# Edits to an antibody Fv against a biotin carboxyl carrier protein

A loop phenylalanine, the lone aromatic residue among lysines, glutamates and aliphatic side chains, distinguished the site examined here. The target was the biotin carboxyl carrier protein of acetyl-CoA carboxylase from the Bacteroidota/Chlorobiota group. None of the binders was made or assayed; all structures and binding effects were predicted.

Target sequence: MEEKAKKPRFKSITVDETTYKTYTTKKFDERKPWEPDNPFKMVTFIPGTILKIFVKEGQEVKKGDTLLILEAMKMENEILAEINAKVKKIHAKVGDKIPKDYLFIEFE

Starting antibody Fv: VH: QVQLVQSGAEVKKPGASVKVSCKAFGYTFTSSVIHWVRQAPGQGLEWVGVILPKSGKTNYAQKFQGRVTMTRDTSISTAYMELSRLRSDDTAVYYCAREDLGHPDKVIWGQGTMVTVSS VL: DIQMTQSPSSVSASVGDRVTIACRASESVKDSLNWYQQRPGKAPQLLIYAASKLASGVPSRFSGSGSGTDFTLTINSLQPEDFATYYCQQEDGSTATFGGGTKLEIK

The two are predicted to dock like this:
């Protein structure tokens, strides 16, 4: 179940206000308007290449743990866990070139 | 020329600590992953841990948790591995190995550092 | 921790032979499996990464296959310089583990 789904057929900008507002930072112009952030599903915000993955399915992670390294715009980016959770599924492999808005890790 | 140069051999008594250095040349130190691997005389390879030089984050093999500390100094492109509470079965050659984040087809190894632990 | 089991522990073969070395993981490591060659007195050198991809400069007589828990290194047409010890290494997740090694001796 999606955590705290706030339901959605949305024609109003009523939100899970904390989650939605944090998601609407500088990146607002690059995405579909105002979708709720789901911390259990990690998607890319820019295209990139997976250089290394530091976690496996079933692993417990804590906020701040390095999950993987993504090369984007000629920079190596350490992608960190945003929550304490268990890795449910990893949809990417080292060497994959992944597009924007790609779901690469799910947590449970 | 990509190269890792390690500190010289060490002889230690049980209970002491050792700190091995690994200086990188010829590449961007922060775009890599540094592994530490040891090999006791006549034995196989044993992974000790890894450090991400950019962030300083580490992961260690469970066998070494609590006894090993990996650090780095990015200003001199040097990684360090410190192993404490040494015992005779820590006698080994200790290698650093560099994995390039953009070129997983290449891994460069240091020359190894012999650490001898004897009473 | 994931355990890696290599077999055989040693093998003798002649120049020109085909040699196969097996590696088994205690749980799935997907394709995060590397093969290393270590000649006597030298540091290890990467042969195969991601289960089946040749490392830079490695001759095509080396090949890797497998995924999940079972992996194989094959050396076709064995050469005298292939005398060495071979190690598999998994790196799925935050740690890595080497197999126990396979010593290849030339008859």
């Amino acid at each position: 179940m999606e955590e705290k789904a706030k339901k959605p057929r949305f024609k109003s900008i009523t939100v899970d206000e904390t989650t939605y507002k944090t998601y609407t930072t500088k990146k607002f112009d690059e995405r579909k308007p105002w979708e709720p952030d789901n911390p259990f599903k990690m998607v890319t915000f820019i295209p990139g290449t997976i250089l290394k993955i530091f976690v496996k399915e079933g692993q417990e992670v804590k906020k701040g743990d390095t999950l993987l390294i993504l090369e984007a715009m000629k920079m190596e980016n350490e992608i960190l866990a945003e929550i304490n959770a268990k890795v449910k599924k990893i949809h990417a492999k080292v060497g994959d070139k992944i597009p924007k808005d790609y779901l690469f890790i799910e947590f449970e | 020329q990509v190269q890792l140069v390690q500190s010289g051999a060490e002889v230690k008594k049980p209970g002491a600590s050792v700190k091995v250095s690994c200086k990188a040349f010829g590449y961007t130190f922060t775009s890599s992953v540094i592994h530490w691997v040891r090999q006791a005389p006549g034995q196989g390879l044993e992974w000790v841990g890894v450090i991400l030089p950019k962030s300083g984050k580490t992961n260690y093999a469970q066998k070494f948790q609590g006894r090993v500390t990996m650090t780095r100094d990015t200003s001199i492109s040097t990684a360090y591995m410190e192993l404490s509470r040494l015992r005779s079965d820590d006698t080994a050659v200790y290698y650093c190995a560099r994995e390039d984040l953009g070129h997983p087809d290449k891994v460069i190894w240091g020359q190894g550092t012999m650490v001898t632990v004897s009473s | 921790d994931i355990q890696m089991t290599q077999s055989p522990s040693s093998v003798s073969a002649s120049v020109g032979d085909r040699v196969t070395i097996a590696c088994r993981a205690s749980e799935s490591v997907k394709d995060s499996l590397n093969w290393y060659q270590q000649r006597p007195g030298k540091a290890p050198q990467l042969l195969i990464y991601a289960a089946s991809k040749l490392a830079s400069g490695v001759p095509s007589r080396f090949s890797g296959s497998g995924s999940g828990t079972d992996f194989t290194l094959t050396i076709n047409s064995l050469q005298p310089e292939d005398f060495a010890t071979y190690y598999c290494q998994q790196e799925d997740g935050s740690t890595a583990t080497f197999g126990g090694g396979t010593k290849l001796e030339i008859k």

Residues were numbered sequentially along each chain. Each candidate was made from and compared with the current lead, initially the starting design.

## Heavy-chain Lys54Arg

The first candidate replaced heavy-chain Lys54 in CDR-H2 with arginine. The starting design had no reliable pose, so the lysine's contacts were unknown. The predicted effect was negative, and lysine stayed. The candidate could not be placed reliably either, leaving the result unexplained.

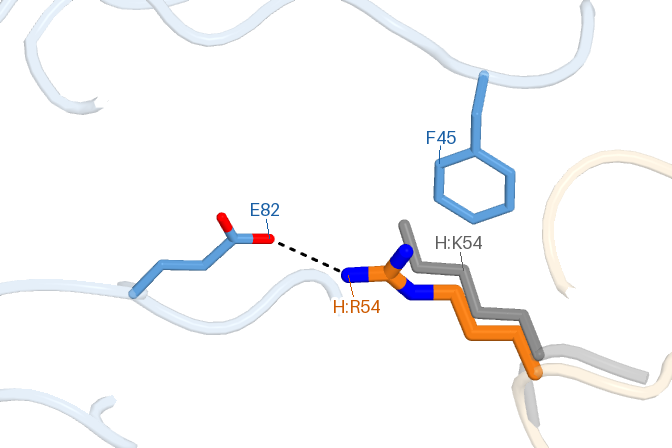
Heavy-chain Lys54Arg near target Phe45 and Glu82, with the old binder laid onto the new pose; close-ups show the old side chain gray, the new one orange and target residues blue. These views use one predicted model apiece and draw its polar contacts as dashes; the discussion ignores those that don't recur across predictions.

## Light-chain Ser94Pro

Light-chain Ser94 in CDR-L3, also without assignable contacts, became proline. The edit was expected to enhance affinity greatly, and this candidate became the current lead. The Fv now had a credible pose, with the proline against target Phe54, Val55 and Gln59. Proline restricts the backbone and offers a compact nonpolar ring, so it may have both shaped the loop and complemented this patch.

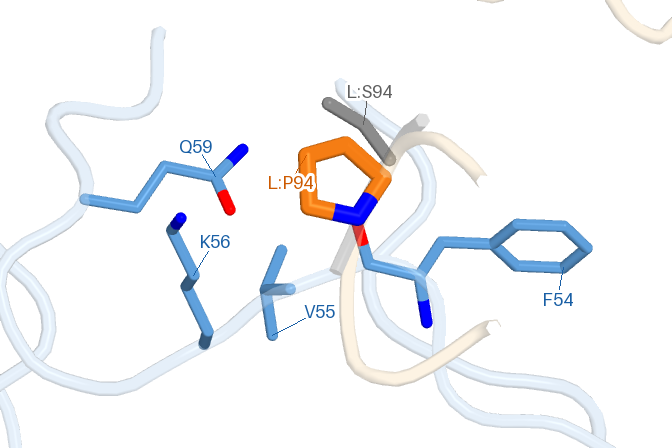
Light-chain Ser94Pro with target Phe54, Val55, Lys56 and Gln59.

## Heavy-chain Ser55Asn

Asparagine replaced heavy-chain Ser55, a CDR-H2 residue hydrogen-bonded to target Glu78. The change was predicted to be strongly damaging and was dropped. The asparagine bonded to target Asn77 instead, and the Fv sat differently. The longer amide probably could not reproduce the geometry of serine's short hydroxyl.

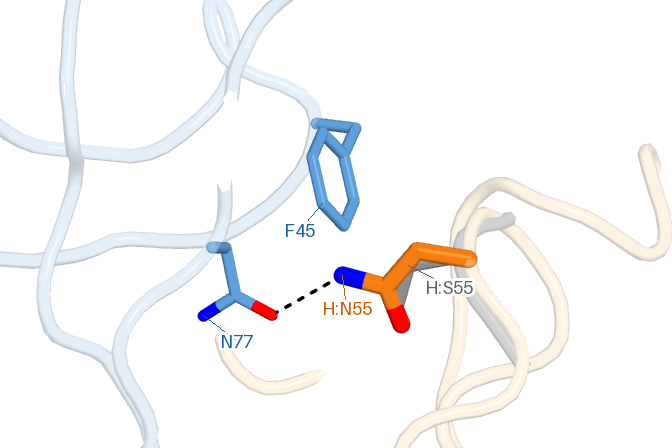
Heavy-chain Ser55Asn near target Phe45 and Asn77, with the old binder laid onto the new pose.

## Heavy-chain Leu101Ile

Heavy-chain Leu101 in CDR-H3, which rested against target Leu51, Lys52, Ile69 and Glu76, became isoleucine. This was expected to reduce affinity sharply, so leucine remained. Isoleucine kept the other contacts but lost target Lys52, as did the packing of heavy-chain Glu99, while heavy-chain Asp100 came close to the like-charged target Glu76. Branching nearer the backbone may have shifted the loop unfavorably.

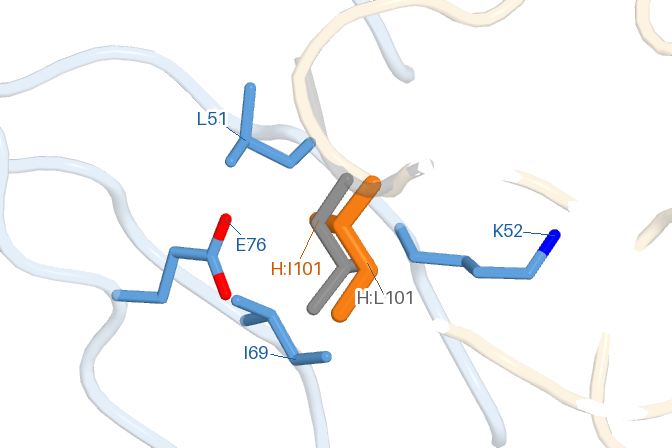
Heavy-chain Leu101Ile with target Leu51, Lys52, Ile69 and Glu76.

## Light-chain Pro94Tyr

Tyrosine was tried in place of light-chain Pro94, which contacted target Phe54, Val55 and Gln59. The predicted effect was strongly negative, and proline was kept. As with serine, no dependable pose emerged, suggesting that proline's rigidity or shape mattered more than bulk.

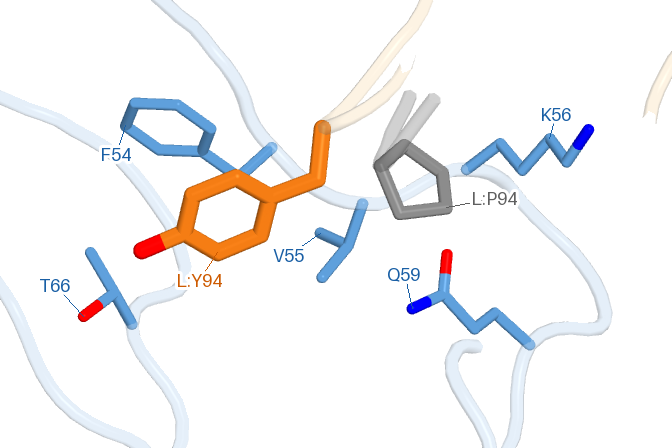
Light-chain Pro94Tyr with target Phe54, Val55, Lys56, Gln59 and Thr66.

## Heavy-chain Val33Tyr

Heavy-chain Val33 in CDR-H1 lay against target Lys52 and was changed to tyrosine. Predicted to be highly damaging, the edit was discarded. The binding geometry became uncertain, possibly because the large ring crowded the space around the target lysine.

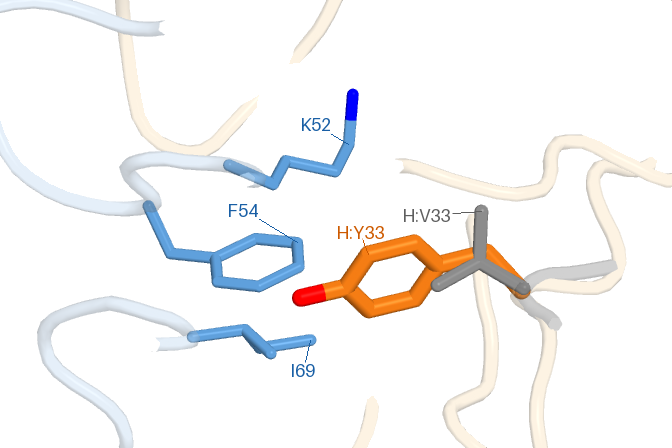
Heavy-chain Val33Tyr laid onto the earlier pose, with target Lys52, Phe54 and Ile69.

## Heavy-chain Leu101Glu

This candidate put glutamate in place of heavy-chain Leu101, the residue touching target Leu51, Lys52, Ile69 and Glu76. A large reduction in affinity was expected, and the current lead stood. No trustworthy pose was obtained. A carboxylate would plausibly be costly to bury against aliphatic residues and beside another glutamate.

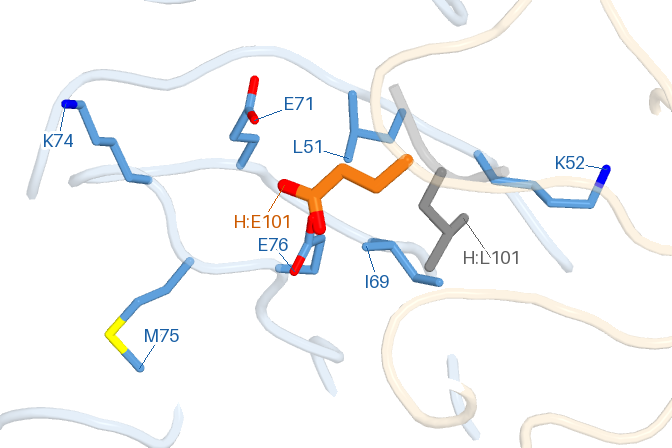
Heavy-chain Leu101Glu laid onto the earlier pose, with target residues including Leu51, Lys52, Ile69 and Glu76.

## Heavy-chain Asn59Ile

Heavy-chain Asn59 in CDR-H2, which only grazed target Phe54, became isoleucine. The predicted effect was negative, so asparagine was retained. Isoleucine did pack against the phenylalanine, but light-chain Pro94 lost its contact with that ring. The new contact may therefore have displaced a more useful one.

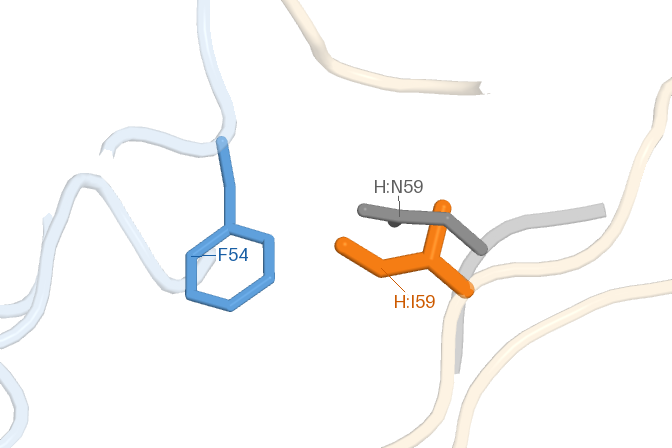
Heavy-chain Asn59Ile with target Phe54.

## Heavy-chain Leu52His

Histidine replaced heavy-chain Leu52, which sat against target Phe54 and Glu78 from CDR-H2. The edit was expected to reduce affinity substantially and was not adopted. The Fv could no longer be positioned with confidence. A flat, polar imidazole was probably a poor substitute for leucine beside the phenyl ring.

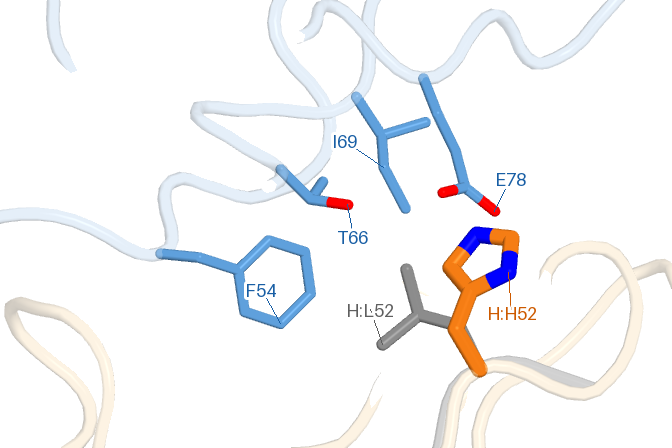
Heavy-chain Leu52His laid onto the earlier pose, with target Phe54, Thr66, Ile69 and Glu78.

## Heavy-chain Gly102Arg

Heavy-chain Gly102 in CDR-H3, in marginal contact with target Leu51, became arginine. This was predicted to be advantageous, and the candidate became the current lead. The arginine lay along target Glu71 and formed a salt bridge with it. That pairing apparently outweighed two lost contacts: heavy-chain Val33 with target Lys52, and heavy-chain Leu101 with target Glu76.

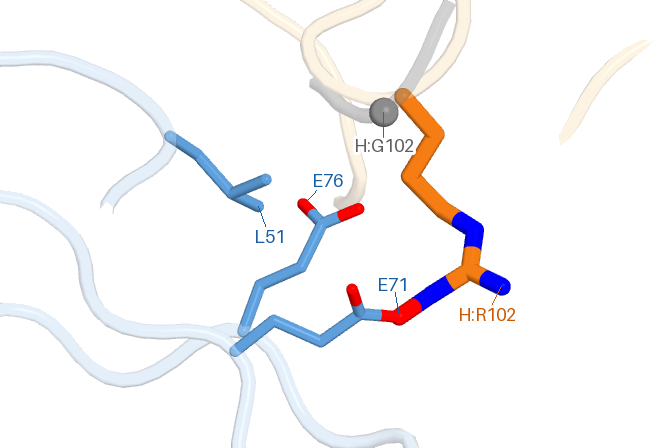
Heavy-chain Gly102Arg with target Leu51, Glu71 and Glu76.

## Heavy-chain Arg102Phe

Heavy-chain Arg102, the salt-bridge partner of target Glu71, was exchanged for phenylalanine. The predicted effect was markedly negative, and arginine stayed. The candidate lacked a well-defined pose. This acidic patch seemed to reward positive charge rather than size alone.

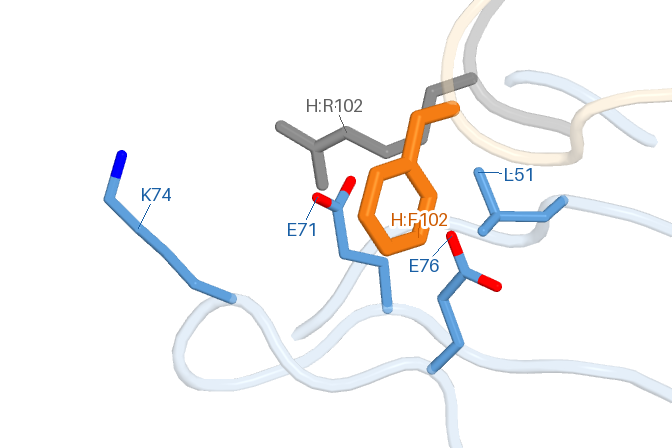
Heavy-chain Arg102Phe laid onto the earlier pose, with target Leu51, Glu71, Lys74 and Glu76.

## Light-chain Gly93Asn

Light-chain Gly93 in CDR-L3 skimmed target Ile53, Phe54, Val55 and Lys56 before it was changed to asparagine. The edit was predicted to be severely damaging and was set aside. Placement on the target became unreliable. Glycine may have allowed a close approach or a backbone turn that asparagine could not match.

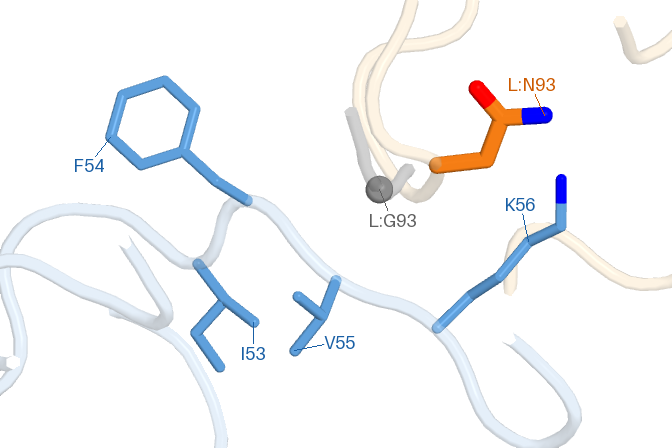
Light-chain Gly93Asn laid onto the earlier pose, with target Ile53, Phe54, Val55 and Lys56.

## Heavy-chain Ser55Glu

Glutamate replaced heavy-chain Ser55, the hydrogen-bond partner of target Glu78. It was expected to reduce affinity greatly, leaving the current lead unchanged. No convincing pose resulted. The likely causes were a longer side chain, the loss of a hydrogen-bond donor and repulsion between carboxylates.

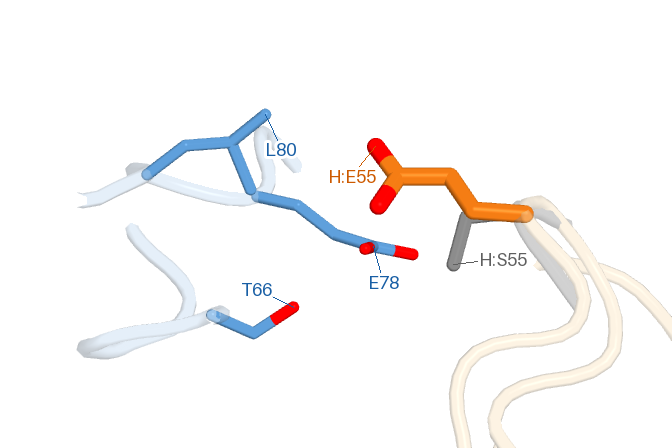
Heavy-chain Ser55Glu laid onto the earlier pose, with target Thr66, Glu78 and Leu80.

## Light-chain Glu91Tyr

Light-chain Glu91 in CDR-L3, salt-bridged to target Lys52, became tyrosine. With a strongly negative predicted effect, the edit was not carried forward. The pose was again uncertain. Tyrosine presumably deprived the lysine of a countercharge while adding bulk beside it.

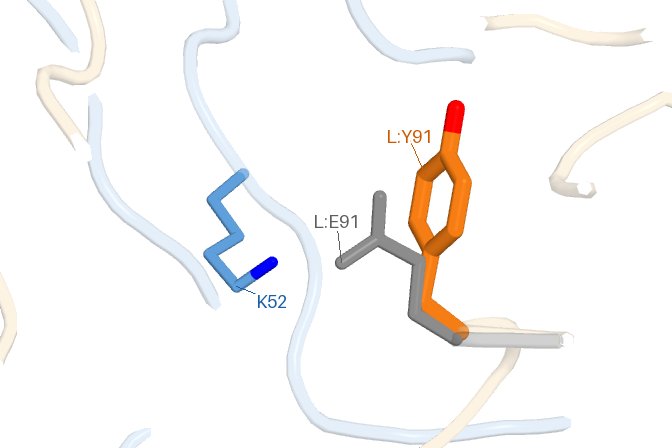
Light-chain Glu91Tyr laid onto the earlier pose, with target Lys52.

## Light-chain Ser32Tyr

Light-chain Ser32 in CDR-L1, which had no consistent target contact, became tyrosine. The edit was expected to enhance affinity and joined the current lead. The tyrosine packed against target Lys93 and Val94 and hydrogen-bonded to the latter's backbone, while light-chain Asp31 gained a salt bridge to target Lys93. The ring probably spanned a gap that serine could not, extending the interface.

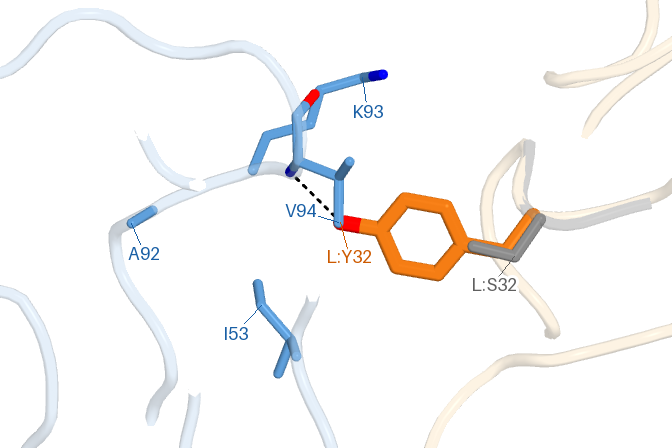
Light-chain Ser32Tyr with target Ile53, Ala92, Lys93 and Val94.

## Heavy-chain Ser55His

Heavy-chain Ser55, still hydrogen-bonded to target Glu78, was changed to histidine. This was predicted to be very damaging, and serine was retained. Histidine touched the glutamate without the hydrogen bond. Light-chain Pro94 gained contact with target Lys56, but that lysine lost its packing with light-chain Ile2 and Glu27 and its hydrogen bond to the light-chain Ser28 backbone. The larger residue may have nudged the whole Fv.

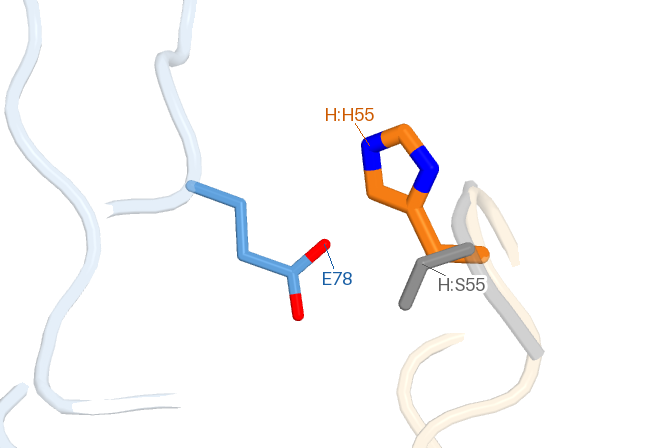
Heavy-chain Ser55His with target Glu78.

## Light-chain Ser94Pro + heavy-chain Gly102Arg + light-chain Ser32Tyr

The best design combined these three edits. It ranked far above the start, and its predicted interface was confident.

Final sequence: VH: QVQLVQSGAEVKKPGASVKVSCKAFGYTFTSSVIHWVRQAPGQGLEWVGVILPKSGKTNYAQKFQGRVTMTRDTSISTAYMELSRLRSDDTAVYYCAREDLRHPDKVIWGQGTMVTVSS VL: DIQMTQSPSSVSASVGDRVTIACRASESVKDYLNWYQQRPGKAPQLLIYAASKLASGVPSRFSGSGSGTDFTLTINSLQPEDFATYYCQQEDGPTATFGGGTKLEIK

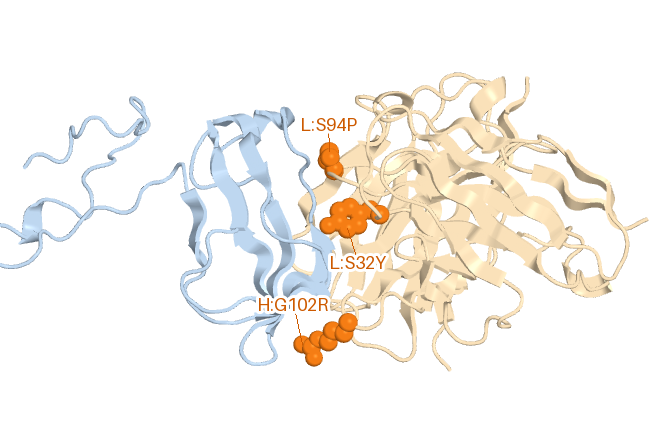
The whole final complex, with the target pale blue, the binder pale orange and side chains that differ from the start as orange spheres.

## What the predictions favored

The predictions favored closely fitted nonpolar residues at the center: light-chain Pro94 and heavy-chain Leu52 against target Phe54, and heavy-chain Leu101 against target Leu51, Lys52 and Ile69. Light-chain Tyr32 added aromatic packing and a hydrogen bond at target Val94.

Complementary charges surrounded them. Heavy-chain Glu99 and light-chain Glu91 paired with target Lys52, light-chain Glu27 and Asp92 with target Lys56, and light-chain Asp31 with target Lys93; of these acids, only Glu91 was varied. Heavy-chain Arg102 bridged target Glu71 and Glu76 in the final model.

Small residues were preferred at light-chain Gly93 and at heavy-chain Ser55, whose bond to target Glu78 no tested replacement preserved. The changes predicted to be worth avoiding were added bulk at those positions or at heavy-chain Val33, polar replacements for the two leucines, and aromatics in place of salt-bridge partners. Even isoleucine was disfavored at heavy-chain positions 59 and 101, where it cost neighboring contacts.